# Fitting a minibinder to an acidic site on a metal-binding protein

This site on a metal-binding protein from Hyphomicrobiales posed a problem of mixed chemistry. Glutamates and aspartates, which are costly to remove from water, lay among leucines, alanines and prolines, which favor burial. A binder had to accommodate both.

Target sequence: MTSPANAAPILSRTLSIADVPGDGTTVRIVATEAERTALAADLDLPAIHRLEAEVTVKPWSRTGFIMEGRVSADITQTCVVSLDPVEAKVDETIEVKFAPEAEEESWLKRLAAAAEADPEATGEDPPDFFAGGTLDPGAVVEQQFVLGIDPYPRKPGAAFDAAAYGAAEPEEAKPSPFAALAKLKKD

Starting 64-residue minibinder: RRFRLDRVYAYLYQRNGKWYLAIIYPEDDRGTRYVITKVRLSREEARYLMRNKHDRRAILLFLR

Backbone model:
Amino acid sequence: MTSPANAAPILSRTLSIADVPGDGTTVRIVATEAERTALAADLDLPAIHRLEAEVTVKPWSRTGFIMEGRVSADITQTCVVSLDPVEAKVDETIEVKFAPEAEEESWLKRLAAAAEADPEATGEDPPDFFAGGTLDPGAVVEQQFVLGIDPYPRKPGAAFDAAAYGAAEPEEAKPSPFAALAKLKKD
Amino acid sequence: RRFRLDRVYAYLYQRNGKWYLAIIYPEDDRGTRYVITKVRLSREEARYLMRNKHDRRAILLFLR
């Protein structure tokens, strides 16, 4: 049996699409102490001190929705060089499109047709899919938060290059604070 | 989101909170028809692909 912690989002905040007006609605998320404790344990972080987000959900296309916003957090990580605690911030933008699950196969067929027609072409990213008339902005916030965590945290002034440390590099993030600004503008 | 290795395309997406990798590849060497196979991923596997979207070889772990 897969435990709920491995399969289910901790920050879940469901939203009925019936409650989304044409000009959209904004969902504010502030993680509770219990949620931060559970999420820190799930991610093997020493602590999450604050995790907050605002997400605007509005119609996109005839049947879908787009979630736009940002998540910010204050966390403690473990330095990969010294193993000392490292205080860090997460600040990530959110932009995720959703289409009804009934459209999943048509989207996949269009992707296959595009590959057959022009293997060199770059197409638009397809959306994620929802069912049951509900969306979960909290799940999206949690996901984006996790992707914003530095996989190789180091205290300022740590001398060792961690590139050799992680043989199976899970993400090639730019280690400089300047890279965070460039990440916001770069593809 | 999208990955490409030669004539193999992969699309990472969520459906109802679960992660899937749709793999699109040619039916055979002579055919121009493409086949779609879906693989359910764990949350950790999806995170790996999302973090390694620049590495065209990342999807090799999921091809059989």

Structures and outcomes alike were computed rather than measured, with each effect on binding judged from how a modelled interface scored. Each new design was made from the best one so far, called the working design.

## 1. Q14T

Q14T was predicted to improve binding and was carried forward. In the binder's second strand, Q14 had made backbone hydrogen bonds with target D128 and F129 while its side chain reached target Q143. Threonine kept the backbone bonds and hydrogen-bonded to D128 in place of Q143, and the pose shifted. Its short reach and preference for strands may have suited this close pairing.

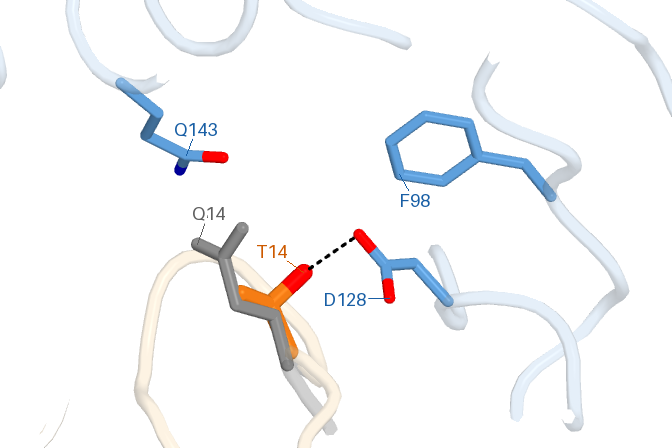
Q14T, with the old side chain in gray, the new one in orange and target F98, D128 and Q143 in blue. In every panel, a dashed line is a polar contact in that particular model; a bond that most other predictions lack is treated as absent in the text.

## 2. K18E/Y20R/Y34F/K38Y

K18E/Y20R/Y34F/K38Y gave a better predicted binder, which became the working design. In the third strand, E18 stayed out of contact, while R20 formed a salt bridge with target E104. In the fourth, Y38 gave up lysine's bridge to E104 and lay against target E104 and L108. As the binder moved, F34 left target A115 for A112 and A113, staying against E116. Charge pairing beside nonpolar packing plausibly helped, though no edit was isolated.

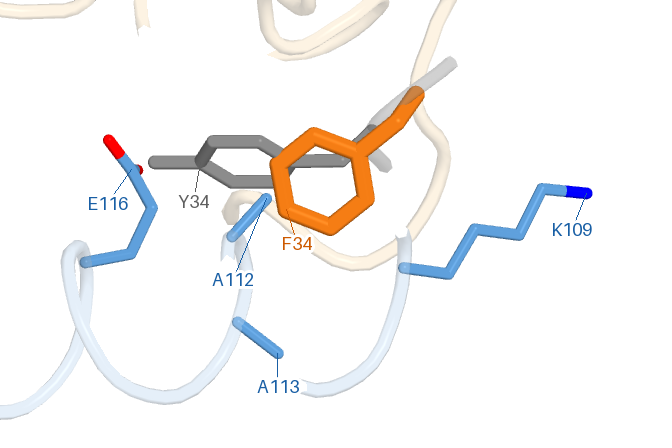
Y34F near target K109, A112, A113 and E116, with the old binder laid onto the new pose.

## 3. R2V/R7M/Y48H

The predicted effect of R2V/R7M/Y48H was negative, so these edits were dropped. In an altered pose, first-strand V2 gained contact with target G123 and D125, and helical position 48 moved from target P177 to F178. Loop residue M7 could not keep arginine's salt bridge to target E116, and binder Y9 and F34 stopped packing there too. Loosening around E116 may have outweighed the gains.

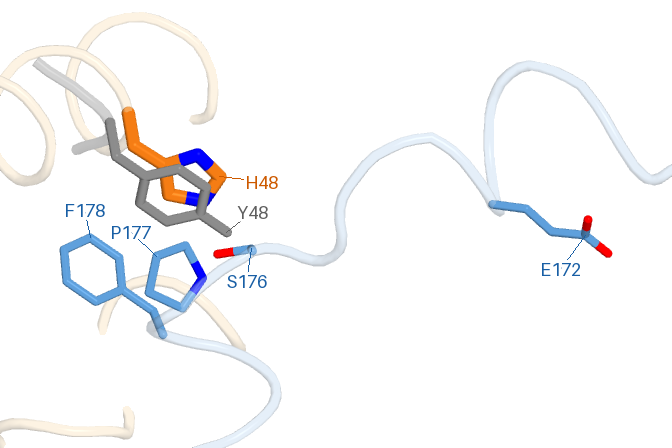
Y48H beside target S176, P177 and F178.

## 4. S42T/E44D/R47M

S42T/E44D/R47M left predicted binding about the same and was not kept. T42, like serine, had no stable partner, and D44 only grazed target F178. In the binder's first helix, M47 exchanged arginine's hydrogen bond to the target I149 backbone for nonpolar contact with V146 and L147. The pose shifted, and the trade appeared roughly even.

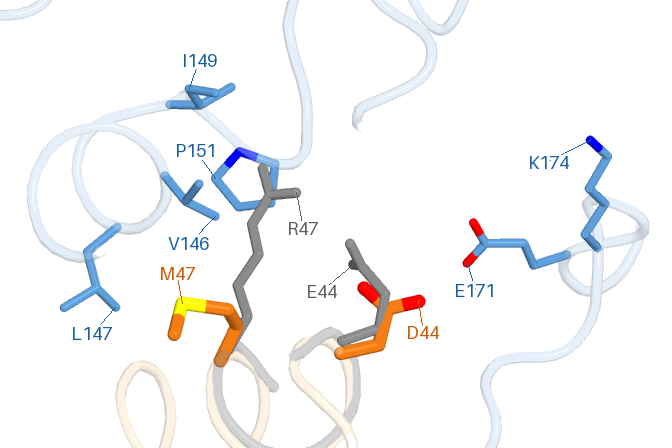
R47M and E44D, with target V146, L147, I149, P151, E171 and K174.

## 5. F3W/T14R/L61P

F3W/T14R/L61P was superior by the score and became the working design. R14 preserved the backbone pairing, and its longer side chain lay along target Q143 and hydrogen-bonded to the A139 backbone. P61, in the second helix, gained contact with target L181, while W3 had no lasting partner. The binder also resettled, letting its R1 form a salt bridge with target D128. Arginine's reach at position 14 may have helped, but the credit could not be divided.

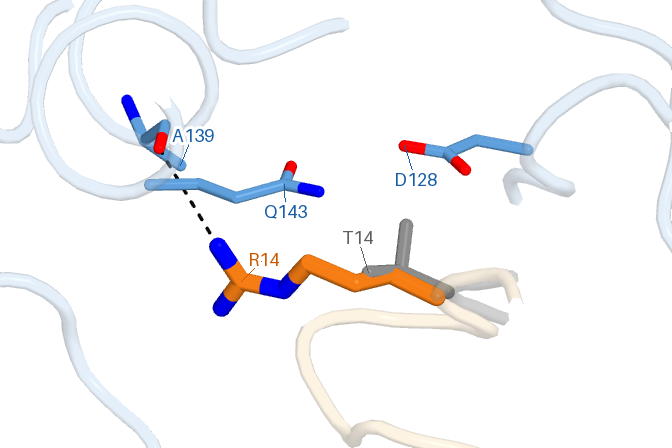
T14R among target D128, A139 and Q143.

## 6. R15Q/W19Y/E45I

R15Q/W19Y/E45I was predicted to impair binding and was set aside. Second-strand R15 had formed salt bridges with target E101 and E104, whereas glutamine offered only a hydrogen bond to E101. The smaller Y19 lost most of tryptophan's packing against target Q143 and L147, and I45 lost contact with target F178. Both weaker charge pairing and thinner packing could have contributed.

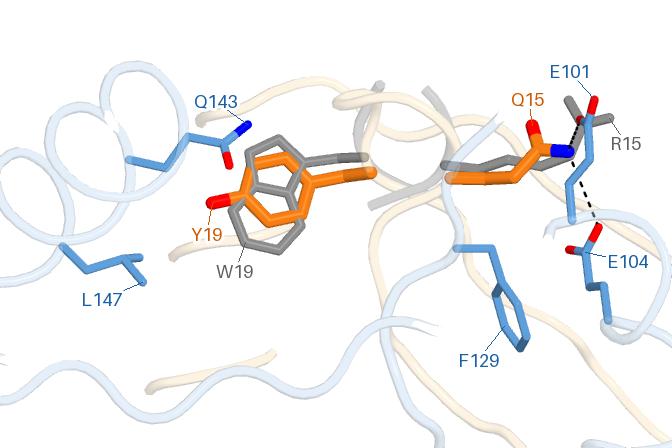
R15Q and W19Y, with target E101, E104, F129, Q143 and L147.

## 7. Y13H/F34V/I36R

Y13H/F34V/I36R produced a far poorer predicted binder and was discarded. The complex could not be modelled reliably, so the new contacts were unknown. Previously, Y13 had hydrogen-bonded to target E104 and nestled against L108, P126 and F129, while F34 and I36 covered the target helix from L108 to E116. Shrinking the aromatics and placing a charge beside leucine may have undermined this face of the binder's sheet.

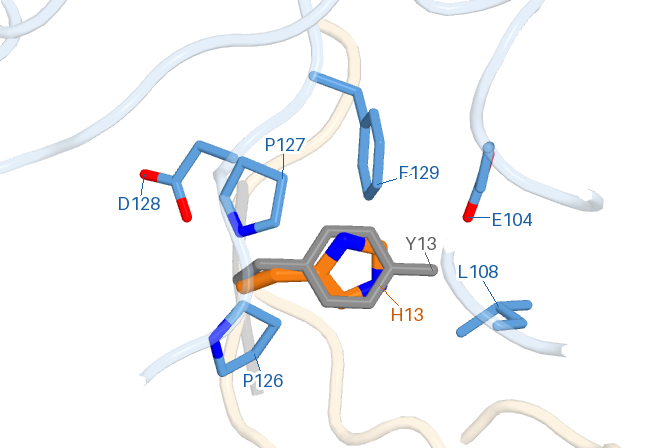
Y13H, with target E104, L108, P126 and F129.

## 8. R1E/I24V/Y38H

R1E/I24V/Y38H was computed to be roughly neutral, and the working design stood. E1 lost the salt bridge to target D128 and sat near the like-charged D125. On the sheet, V24 no longer reached target L108, and H38 only brushed E104 and L108. New hydrogen bonds from the binder's N-terminal backbone to target D125, and from Y11 to the target A112 backbone, perhaps compensated.

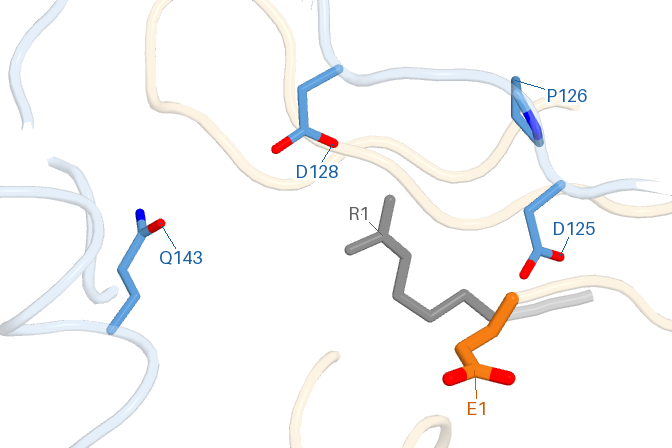
R1E near target D125, P126 and D128.

## 9. T37R

T37R made little difference to predicted binding and was not adopted. Neither side chain at this fourth-strand position held a target contact, probably because strand residues alternate in direction and binder I36 and Y38 faced the target. Binder F34 and Y48 lost some packing without an evident cost.

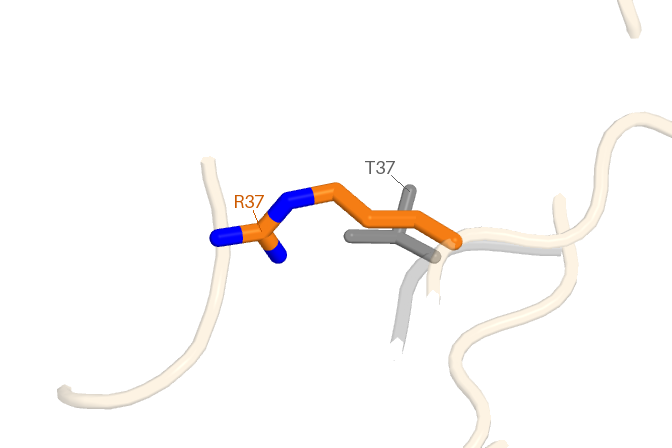
T37R, with no target residue close enough to be drawn.

## 10. R7K/F34Y/E45A/R47I

R7K/F34Y/E45A/R47I was computed to be strongly unfavorable and was rejected. K7 lost the salt bridge to target E116, A45 lost target F178, and I47 traded target V146 and I149 for L147. Y34 left target A112 and A113 for A115, as in the starting design, and the pose changed. Its hydroxyl may have suited the alanine patch poorly, although the other losses could also explain the decline.

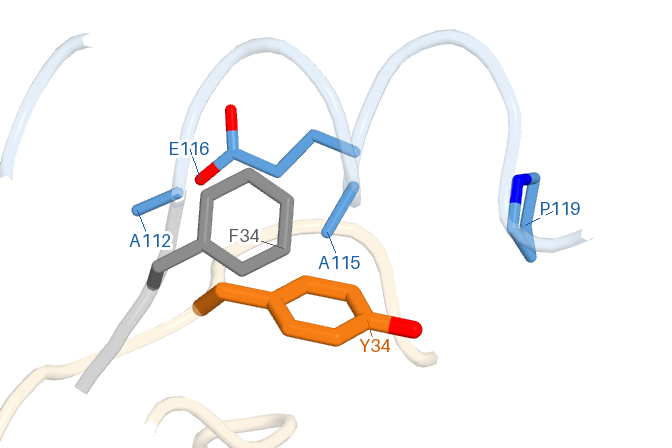
F34Y near target A112, A115, E116 and P119, with the old binder laid onto the new pose.

## 11. Y11F/R14K/R43E/R47E

Y11F/R14K/R43E/R47E was about equal by the score and was not retained. F11 lost a hydrogen bond to the target L111 backbone but kept its packing and added A112. K14 maintained the backbone pairing and hydrogen-bonded to target Q143. In the first helix, E43 lost the salt bridge to target D42, and E47 made only glancing contacts. Tolerance of both charge reversals suggested that these helix arginines contributed little.

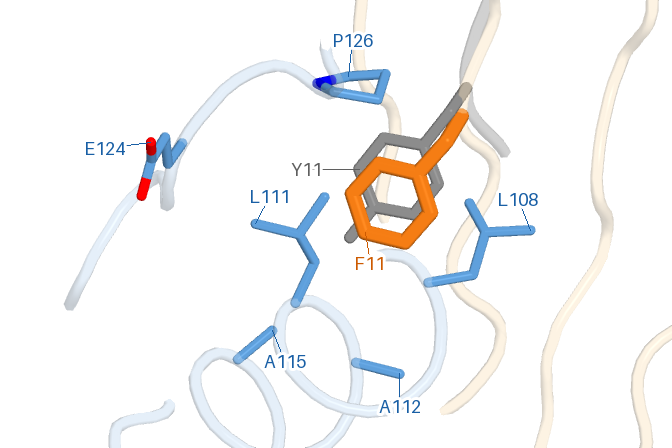
Y11F among target L108, L111, A112 and P126.

## 12. R14Y/F34H/E45Q/R51Q

R14Y/F34H/E45Q/R51Q had a negative predicted effect, leaving the working design in place. In a shifted pose, Y14 kept the backbone pairing but lost target A139 and Q143. The more polar H34 came away from the target helix, Q45 left target F178, and Q51 left target P151. Uncovering the alanine patch was one plausible cost among several.

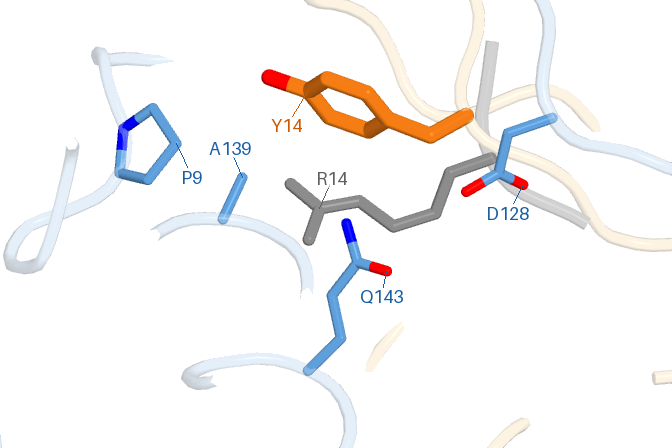
R14Y, with target P9, D128, A139 and Q143.

## 13. R1L

Predicted binding was essentially unchanged by R1L, which was not carried forward. Leucine gave up the salt bridge to target D128, but the binder shifted, and L1 rested against target L147 and made a backbone hydrogen bond to D125. The N-terminus seemed able to swap one kind of contact for another.

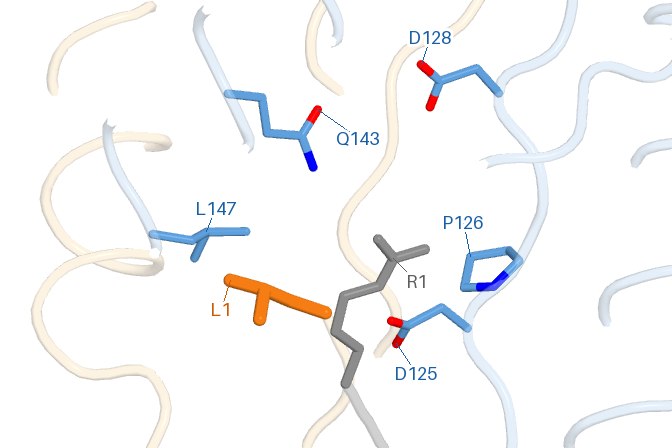
R1L near target D125, D128 and L147.

## 14. R14E/F34Y/P61R

R14E/F34Y/P61R was inferior by the score and was dropped. E14 retained the backbone bonds but placed a negative charge beside target D128 and lost A139 and Q143. The pose moved, Y34 again left target A112 and A113 for A115, and R61 lost proline's contact with target L181. Charge repulsion and the displaced ring were both credible causes.

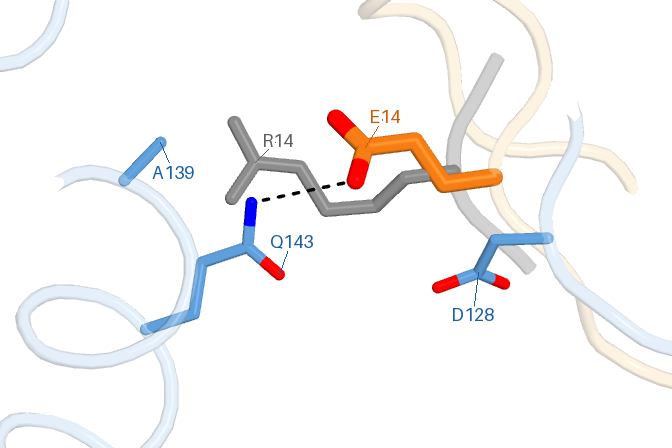
R14E beside target D128, A139 and Q143.

## 15. Y13N/I36V/L63F/R64K

Y13N/I36V/L63F/R64K was a poorer predicted binder and was not kept. With the binder repositioned, N13 still touched target P126 and F129 and hydrogen-bonded to the P127 backbone, but it lost E104 and L108. V36 also lost target L108, keeping only K109. At the C-terminus, F63 and K64 made no stable contact. Reduced cover over L108 probably mattered more than removing R64 from beside the like-charged target K185.

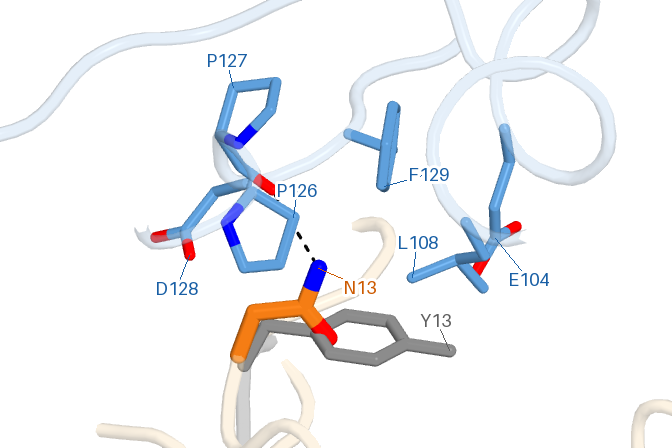
Y13N among target E104, L108, P126, P127 and F129.

## What this target wants from a binder

Design 5 was the best overall and a far better predicted binder than the start, from which it differed by F3W/Q14R/K18E/Y20R/Y34F/K38Y/L61P.

Final sequence: RRWRLDRVYAYLYRRNGEWRLAIIYPEDDRGTRFVITYVRLSREEARYLMRNKHDRRAILPFLR

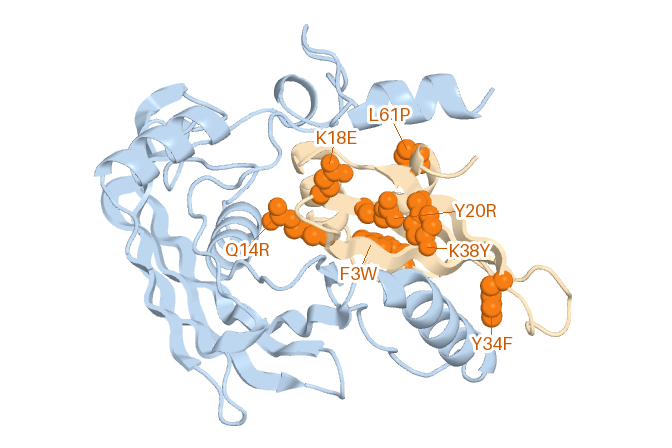
The final complex, with the target in pale blue, the binder in pale orange and side chains that differ from the start as orange spheres.

The predictions favored a binder sheet that paired its backbone with target D128 and F129 through positions 14 and 16, and covered the target helix around L108 and A112 with Y11, Y13, I24, F34, I36 and Y38. Binder R7, R15 and R20 met the bordering target glutamates, while W19 covered target Q143 and L147.

Because most edits came in groups, individual preferences remained inferences. The favored pattern was phenylalanine at 34, tyrosine at 13, isoleucine at 36, tyrosine or phenylalanine at 11, and a long, positive side chain at 14. Positions 1, 37, 43 and 47 tolerated varied chemistry. The predictions argued against making 34 more polar or smaller, shrinking 13, 19 or 36, replacing arginine at 7 or 15, and putting an acid or aromatic ring at 14.